Designing a minibinder against the transcriptional repressor YtrA

The starting design is a 64-residue minibinder with a short N-terminal loop and two helices, both lying against a mostly helical surface of the target. That target is the HTH-type transcriptional repressor YtrA from the PVC group, and the sequence here may be just one domain of it. All structures and binding effects below are computed, not measured in the lab.

Target sequence: MLLRIEKGSAVPISRQLVEQVATHVAAGRLKPGARLPSVRELARELAVNQNTILRVYERLTADGLLERRQGQGTFVAESLPRRRPAAHRDRLIEELRQLIRQAQGLGMSAEQLHSLLDEALEQVAHHEEHEEAQRRRKEESNA

Starting design: MRRLTEEELEERIVEVVSYFLRFQAYYLRSRRGASPEEVLEILRRFLQNIADILAEILEEARRR

A model of the two together, with the target as the first chain:
């Protein structure tokens, strides 16, 4: 599992890691039931405080993406949350609010903001097309 | 919070939004059985709602 820390970032390290692990799960790089490194192992690999990693794992567990199996470690949840929590939306807005305040100070217009959001959607749409094409090729090979 | 250059800020906004949208797309596909067209339509409507909220934040800060 590839994780990177940007130490000069305005985003706290714990939030950076929560988002990266969740992305790996969403992209299928971490499959349901996959085992994650221990808190100690990951903290050592990333050269960060163990309490930081503990908070990351606790947050992802509370979000339903990870589950702790006592005596065995931490795993990607076998069943992802059925409901989209309202907290996910509110968290996104809160983080964007801070970025938008800086953007306003630099003179960003509402039109520029819409362009950035469209760019993000296009990136996801291309990702979804790529995954669908790979899925179709796999099905054709098995036929 | 560290001040970002214009380029860094734009990249961060796209990154944050893209990450969220990819997670939602995976959820919709895997747990709700949504078709690719349904996924993109749902995400587009969600972004429109977010864009409206963020545009209000930009306008309010400008008046101050």
């Amino acid at each position: 599992m590839l994780l990177r820390i940007e130490k000069g970032s305005a985003v706290p390290i714990s939030r950076q890691l929560v988002e990266q692990v969740a992305t790996h799960v969403a992209a299928g790089r971490l499959k349901p039931g996959a085992r994650l490194p221990s808190v100690r192992e990951l903290a050592r690999e990333l050269a960060v405080n163990q309490n930081t990693i503990l908070r990351v794992y606790e947050r992802l567990t509370a979000d339903g993406l990870l589950e702790r199996r006592q005596g065995q470690g931490t795993f990607v949840a076998e069943s992802l949350p059925r409901r989209r929590p309202a907290a996910h939306r509110d968290r996104l807005i809160e983080e964007l609010r801070q970025l938008i305040r800086q953007a306003q100070g630099l003179g960003m217009s509402a039109e520029q903001l819409h362009s950035l959001l469209d760019e993000a959607l296009e990136q996801v749409a291309h990702h979804e097309e790529h995954e669908e094409a790979q899925r179709r090729r796999k099905e054709e090979s098995n036929a | 919070m560290r001040r970002l250059t214009e380029e860094e800020l734009e990249e961060r906004i796209v990154e944050v939004v893209s990450y969220f949208l990819r997670f939602q797309a995976y959820y919709l596909r895997s747990r709700r059985g949504a078709s690719p067209e349904e996924v993109l339509e749902i995400l587009r409507r969600f972004l429109q709602n977010i864009a409206d909220i963020l545009a209000e934040i930009l306008e309010e800060a400008r008046r101050r």

The core of the interface is hydrophobic. Binder helix 1 sets Leu9, Ile13, Val17, Phe20 and Leu21 against target leucines 92, 96, 99, 116, 117 and 121, and helix 2 adds Phe46, Leu47, Ile50 and Leu54 alongside. At the edges, the binder's loop backbone hydrogen-bonds to target Gln102, and its Arg29 forms a salt bridge with target Glu128.

Each candidate is made from, and compared with, the best design so far, called the parent. Mutations are always in the binder.

1. Alanine 51 to glycine removes a helix 2 methyl group that rests on target His114. This is expected to enhance affinity, and the candidate becomes the parent. Gly51 only grazes target Leu113, His114 and Leu117, and binder Ala61 loses contact with target Gln104. Glycine usually costs helix stability, so perhaps the extra room lets the helices settle better, but the contacts do not explain the gain.

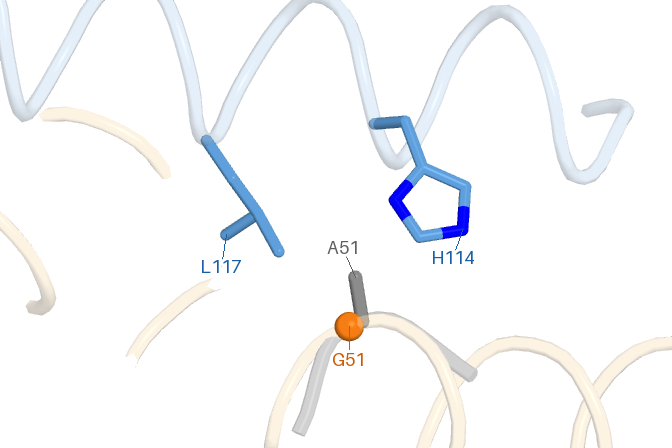
Alanine 51 to glycine, with the old side chain in gray, the new residue in orange, and target His114 and Leu117 in blue. These views use one predicted model apiece and draw its polar contacts as dashes; some don't hold up in repeat predictions, and the text doesn't count them.

2. Leucine 47 to alanine shortens a helix 2 side chain lying against target Leu117 and Leu121. The candidate comes out behind in the prediction. Ala47 hardly reaches Leu117 and misses Leu121, which probably leaves this hydrophobic patch poorly covered.

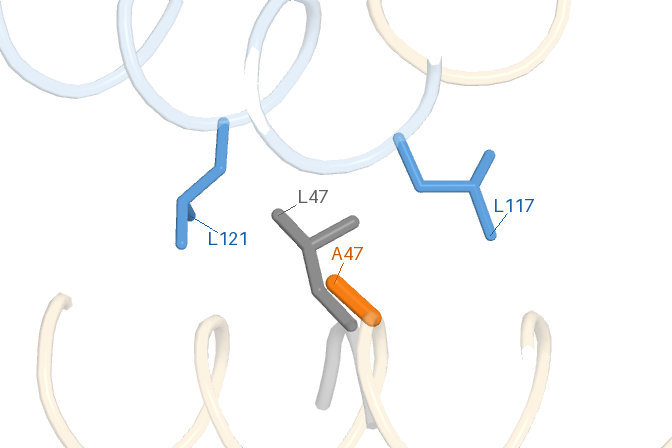
Leucine 47 to alanine, beside target Leu117 and Leu121.

3. Glutamate 6 to threonine alters a residue early in helix 1 that skims target Leu106 and Gln112. Predicted affinity is essentially unchanged, so the parent stays. Thr6 only brushes Leu106, suggesting that neither side chain contributes much.

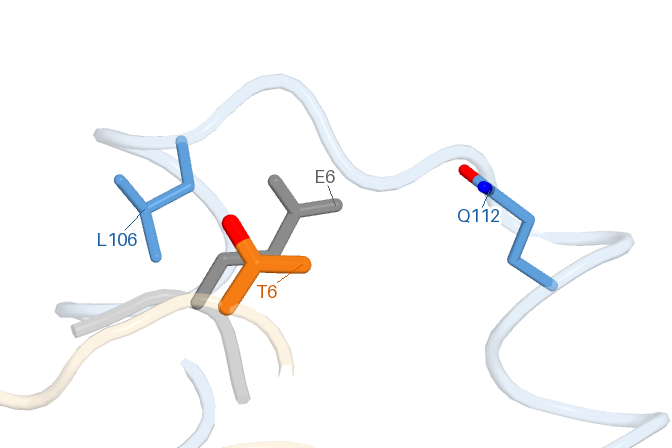
Glutamate 6 to threonine, near target Leu106 and Gln112.

4. This candidate combines valine 16 to isoleucine and serine 30 to asparagine in helix 1 with arginine 62 to glutamate in helix 2. Val16 sits against target Glu95 and Leu96, while Ser30 lightly touches target Ala27, and Arg62 target Gln104, Gly107 and Met108. The prediction is level with the parent, and none is kept. Ile16 retains Leu96, Asn30 grazes target Ala26, and Glu62 has no lasting partner. A conservative swap and two peripheral ones may simply matter little.

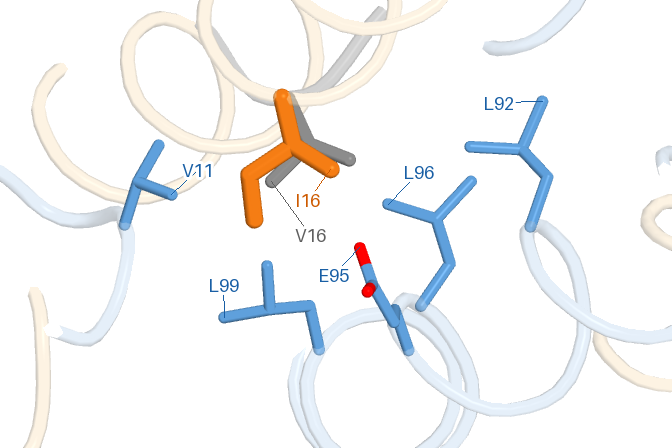
Valine 16 to isoleucine, among target Val11, Leu92, Glu95, Leu96 and Leu99.

5. Leucine 4 to threonine changes a loop residue whose backbone hydrogen-bonds to target Gln102. No real change in affinity is expected, and the parent stands. Both Thr4 and binder Arg2 lose their bonds to Gln102, while binder Leu58 picks up target Leu113. Either the loop bonds are worth little or the new packing offsets their loss.

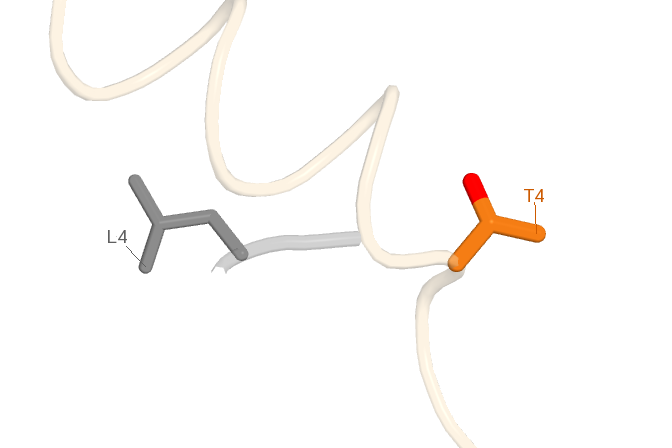
Leucine 4 to threonine, with the old binder laid onto the new pose and no target residue close enough to draw.

6. Threonine 5 to serine, phenylalanine 20 to tyrosine and glutamine 24 to alanine come together. In helix 1, Phe20 lies on target His88 and Leu92 and Gln24 skims target Glu19 and His88, while Thr5 in the loop brushes target Leu106. This candidate falls far behind in the prediction. It cannot be placed reliably on the target, so its contacts are unknown. Burying a tyrosine hydroxyl could be costly, but no single mutation can be blamed.

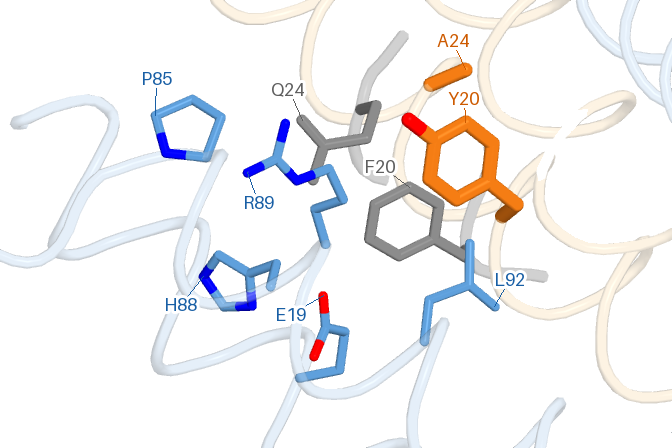
Phenylalanine 20 to tyrosine and glutamine 24 to alanine, laid onto the parent's pose near target Glu19, His88 and Leu92.

7. Tyrosine 26 to glutamine replaces a helix 1 ring that, in the parent, both leans on and hydrogen-bonds to target Arg29. The mutation is expected to reduce affinity sharply, and no dependable binding mode emerges. Glutamine can also form hydrogen bonds, so the tyrosine's reach and flat aromatic face are probably what count.

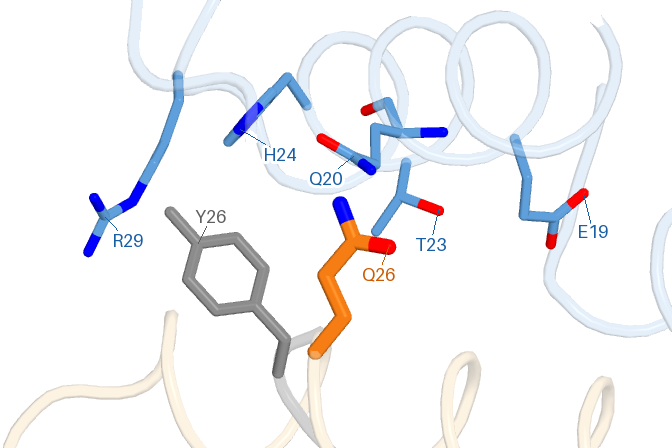
Tyrosine 26 to glutamine, laid onto the parent's pose near target Thr23, His24 and Arg29.

8. Phenylalanine 46 to glutamate puts a charge where helix 2 meets target Arg89 and Leu92. The prediction is about even, and the mutation is not kept. Glu46 finds no stable contact, but binder Glu15, Leu21 and Phe23 gain packing on target Val11, Ala120 and Ala22, respectively. Helix 1 may be compensating for the missing ring.

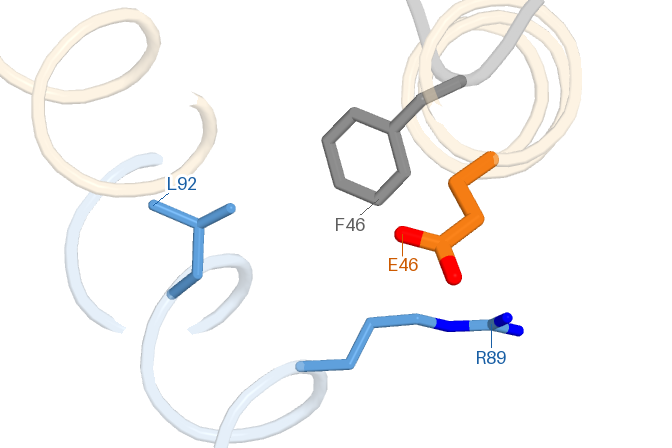
Phenylalanine 46 to glutamate, beside target Arg89 and Leu92.

9. Arginine 44 to glutamate reverses the charge of a helix 2 residue touching target Leu121. Predicted affinity holds steady, and the parent is retained. Glu44 touches the same leucine, so the contact likely depends on the carbon stem that both side chains have.

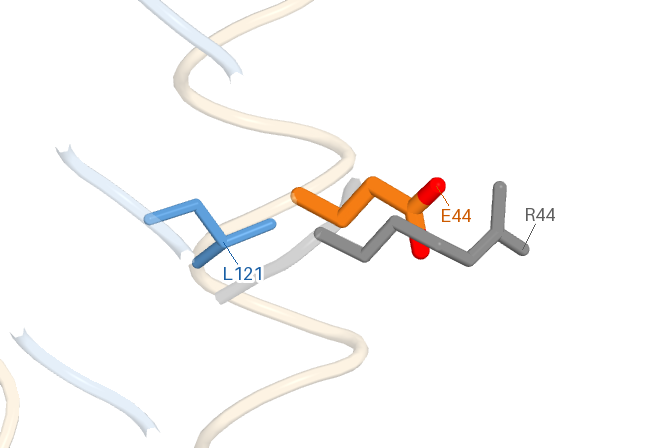
Arginine 44 to glutamate, beside target Leu121.

10. Here the mutations are arginine 22 to glutamate, tyrosine 26 to serine and leucine 40 to isoleucine. In helix 1, Arg22 forms a salt bridge with target Glu6 and rests on target His127, and Tyr26 holds target Arg29. Leu40 in helix 2 meets target Ala125. A large loss of affinity is predicted. The binder shifts, Glu22 only skims target Val124, and Ser26 has no steady partner, though Ile40 keeps Ala125. The tyrosine's loss is a likely contributor, given candidate 7.

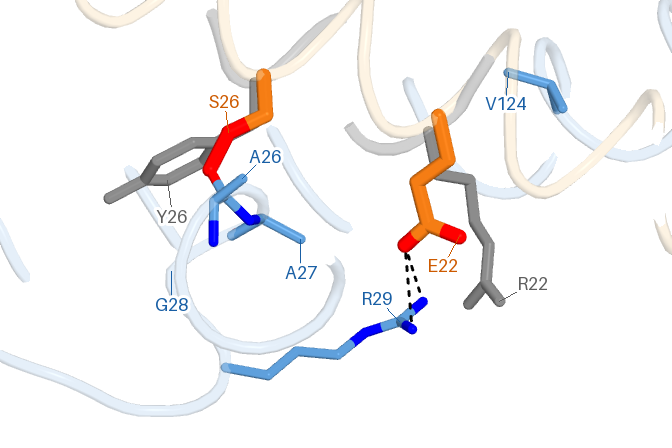
Tyrosine 26 to serine and arginine 22 to glutamate, with the old binder laid onto the new pose near target Ala27, Arg29 and Val124.

11. Glycine 51 to glutamate adds a long acidic side chain where the parent just grazes target Leu113, His114 and Leu117. It comes out behind in the prediction. Glu51 packs against His114 and Leu117 but sits near target Asp118, and binder Val16, Ser18 and Ile50 lose contacts. Charge repulsion and crowding plausibly outweigh the added packing.

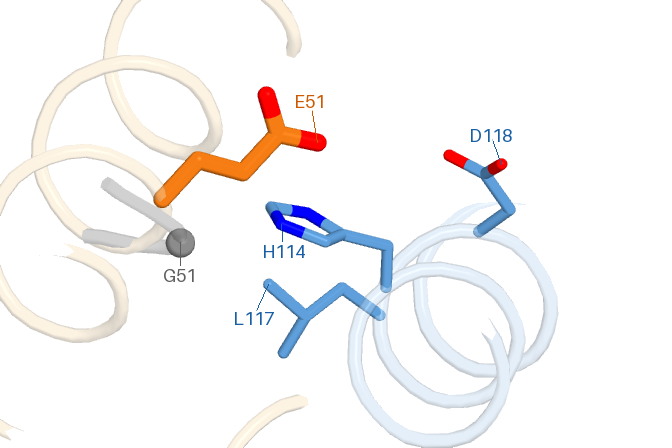
Glycine 51 to glutamate, near target His114, Leu117 and Asp118.

12. Glutamate 10 to aspartate and arginine 29 to glutamate in helix 1 accompany arginine 62 to lysine. Glu10 lies on target Leu116, binder Arg29 pairs with target Glu128, and Arg62 has only glancing contacts around target Met108. Together they are expected to reduce affinity greatly, and the binder's placement becomes uncertain. Turning a salt bridge into two facing acids is the natural suspect, although that mutation is not tested alone.

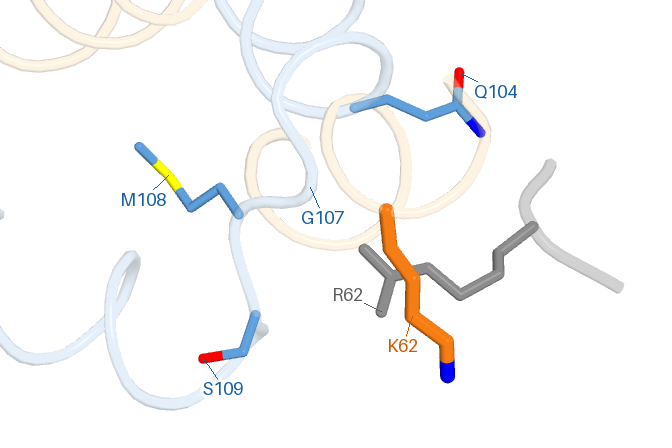
Arginine 62 to lysine, laid onto the parent's pose near target Gln104, Gly107, Met108 and Ser109.

13. Arginine 22 to glutamate, now by itself, replaces the partner of target Glu6 and His127. The prediction puts it behind the parent. The salt bridge is gone, and Glu22 scarcely reaches target Val124 and His127. The drop is smaller than in candidate 10, suggesting that this reversal explains only part of that result.

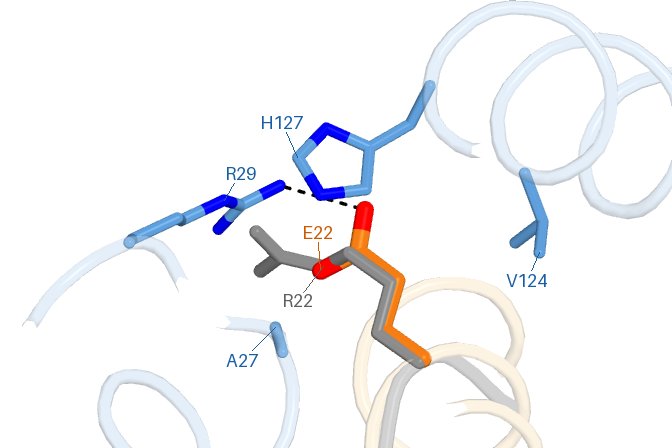
Arginine 22 to glutamate, with the old binder laid onto the new pose near target Val124 and His127.

14. Leucine 21 to aspartate joins leucine 40 to isoleucine and glycine 51 to aspartate. Leu21 in helix 1 nestles against target Leu121 and Val124, Leu40 touches target Ala125, and Gly51 lies by target His114. The candidate comes out far behind in the prediction, with no trustworthy pose. Asp21 would put a charge on a hydrophobic patch, and Asp51 may repel target Asp118, but their effects cannot be separated.

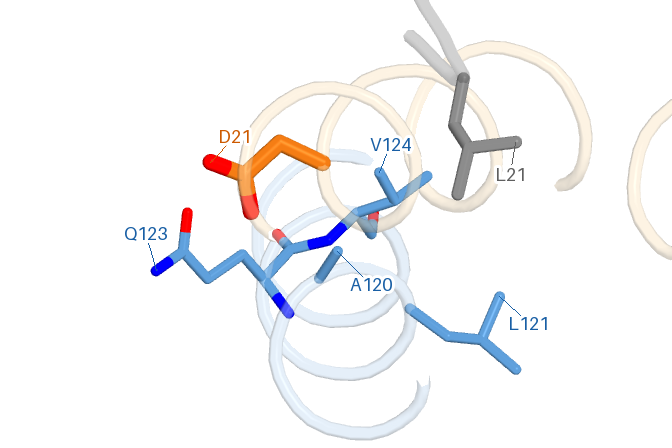
Leucine 21 to aspartate, laid onto the parent's pose near target Ala120, Leu121, Gln123 and Val124.

15. Alanine 55 to serine adds a hydroxyl where helix 2 skims target Ala110, Leu113 and His114. Expected affinity stays about the same, so the alanine remains. Ser55 hydrogen-bonds to His114, and the backbone of binder Ile57 bonds to target Gln104. Such bonds may do little more than replace ones made to water.

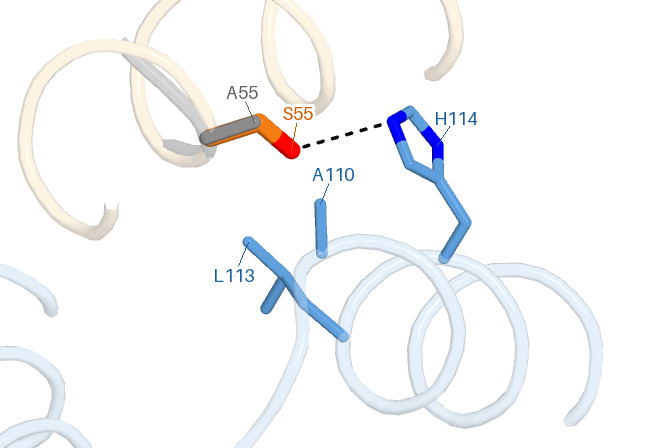
Alanine 55 to serine, near target Ala110, Leu113 and His114.

16. Valine 16 to isoleucine, serine 18 to alanine and phenylalanine 20 to methionine all fall in helix 1. On the target, Val16 touches Glu95 and Leu96, Ser18 touches Ala120, and Phe20 touches His88 and Leu92. The set is expected to reduce affinity. Ile16 now meets target Leu92, Glu95 and Leu99, Ala18 keeps Ala120, and Met20 holds Leu92 but loses His88. Since Ile16 is tolerated in candidate 4, the missing ring is a plausible cause, though Ala18 is not ruled out.

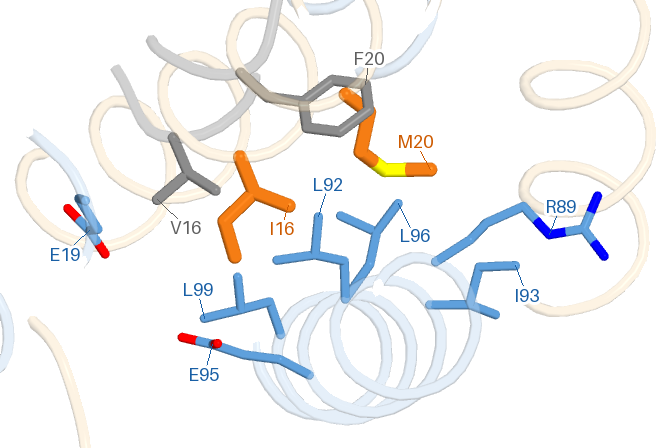
Valine 16 to isoleucine and phenylalanine 20 to methionine, near target Leu92, Glu95, Leu96 and Leu99.

17. Leucine 4 to phenylalanine, glutamate 6 to arginine and leucine 47 to valine span the loop and both helices. Leu4 bonds through its backbone to target Gln102, Glu6 skims target Leu106 and Gln112, and Leu47 covers target Leu117 and Leu121. The candidate comes out ahead in the prediction and becomes the parent. Phe4 keeps the backbone bond and adds packing on target Leu99, Arg6 lies along Leu106 and hydrogen-bonds to its backbone, and Val47 retains both leucines. Binder Tyr19, Tyr27 and Arg31 also gain contacts with target Arg15, Arg84 and Arg82, respectively. A firmer grip near the binder's N-terminus may explain the gain, but the credit belongs to the set.

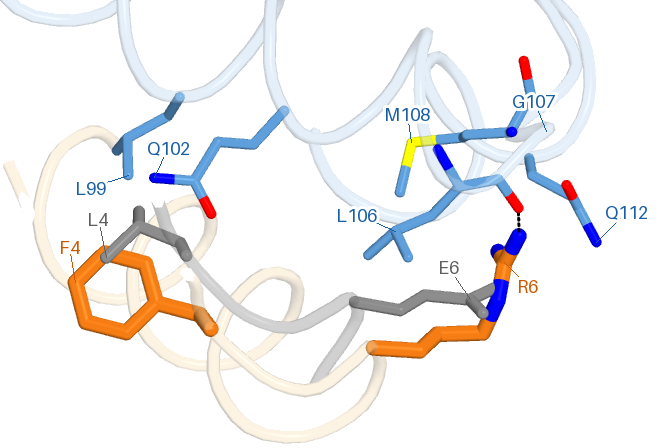
Leucine 4 to phenylalanine and glutamate 6 to arginine, near target Leu99, Gln102 and Leu106.

The best design overall is candidate 17, which carries Phe4, Arg6, Val47 and Gly51. It comes out far ahead of the starting design in the prediction, and its interface is modelled with confidence.

Final design: MRRFTREELEERIVEVVSYFLRFQAYYLRSRRGASPEEVLEILRRFVQNIGDILAEILEEARRR

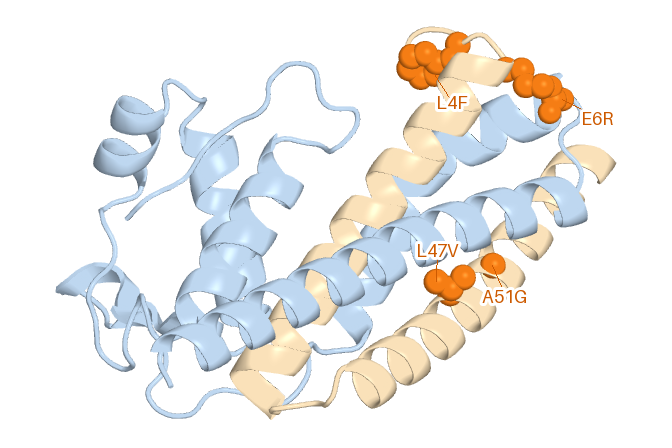
The whole final complex, with the target in pale blue, the binder in pale orange, and side chains that differ from the start as orange spheres.

Against YtrA, the predictions favor a continuous hydrophobic face over the target's leucine-rich surface, built from binder positions 9, 13, 17, 20, 21, 47, 50 and 54. Position 47 does best with enough bulk to reach target Leu117 and Leu121, as leucine and valine have, while position 51 does best as glycine. Along helix 1, single mutations support tyrosine at 26 against target Arg29 and arginine at 22 near target Glu6 and His127. Evidence from combined mutations also favors binder Phe20, Leu21 and Arg29, along with Phe4 and Arg6 against target Leu99 and Leu106.

The predictions argue against replacing the ring at 26 with a smaller polar side chain, trimming 47 to alanine, or placing acids at 22 and 51, and probably at 21 and 29. Glutamate is tolerated at 44 and 46, and a new hydrogen bond at 55 brings no predicted gain, so a contact alone does not show that a position matters.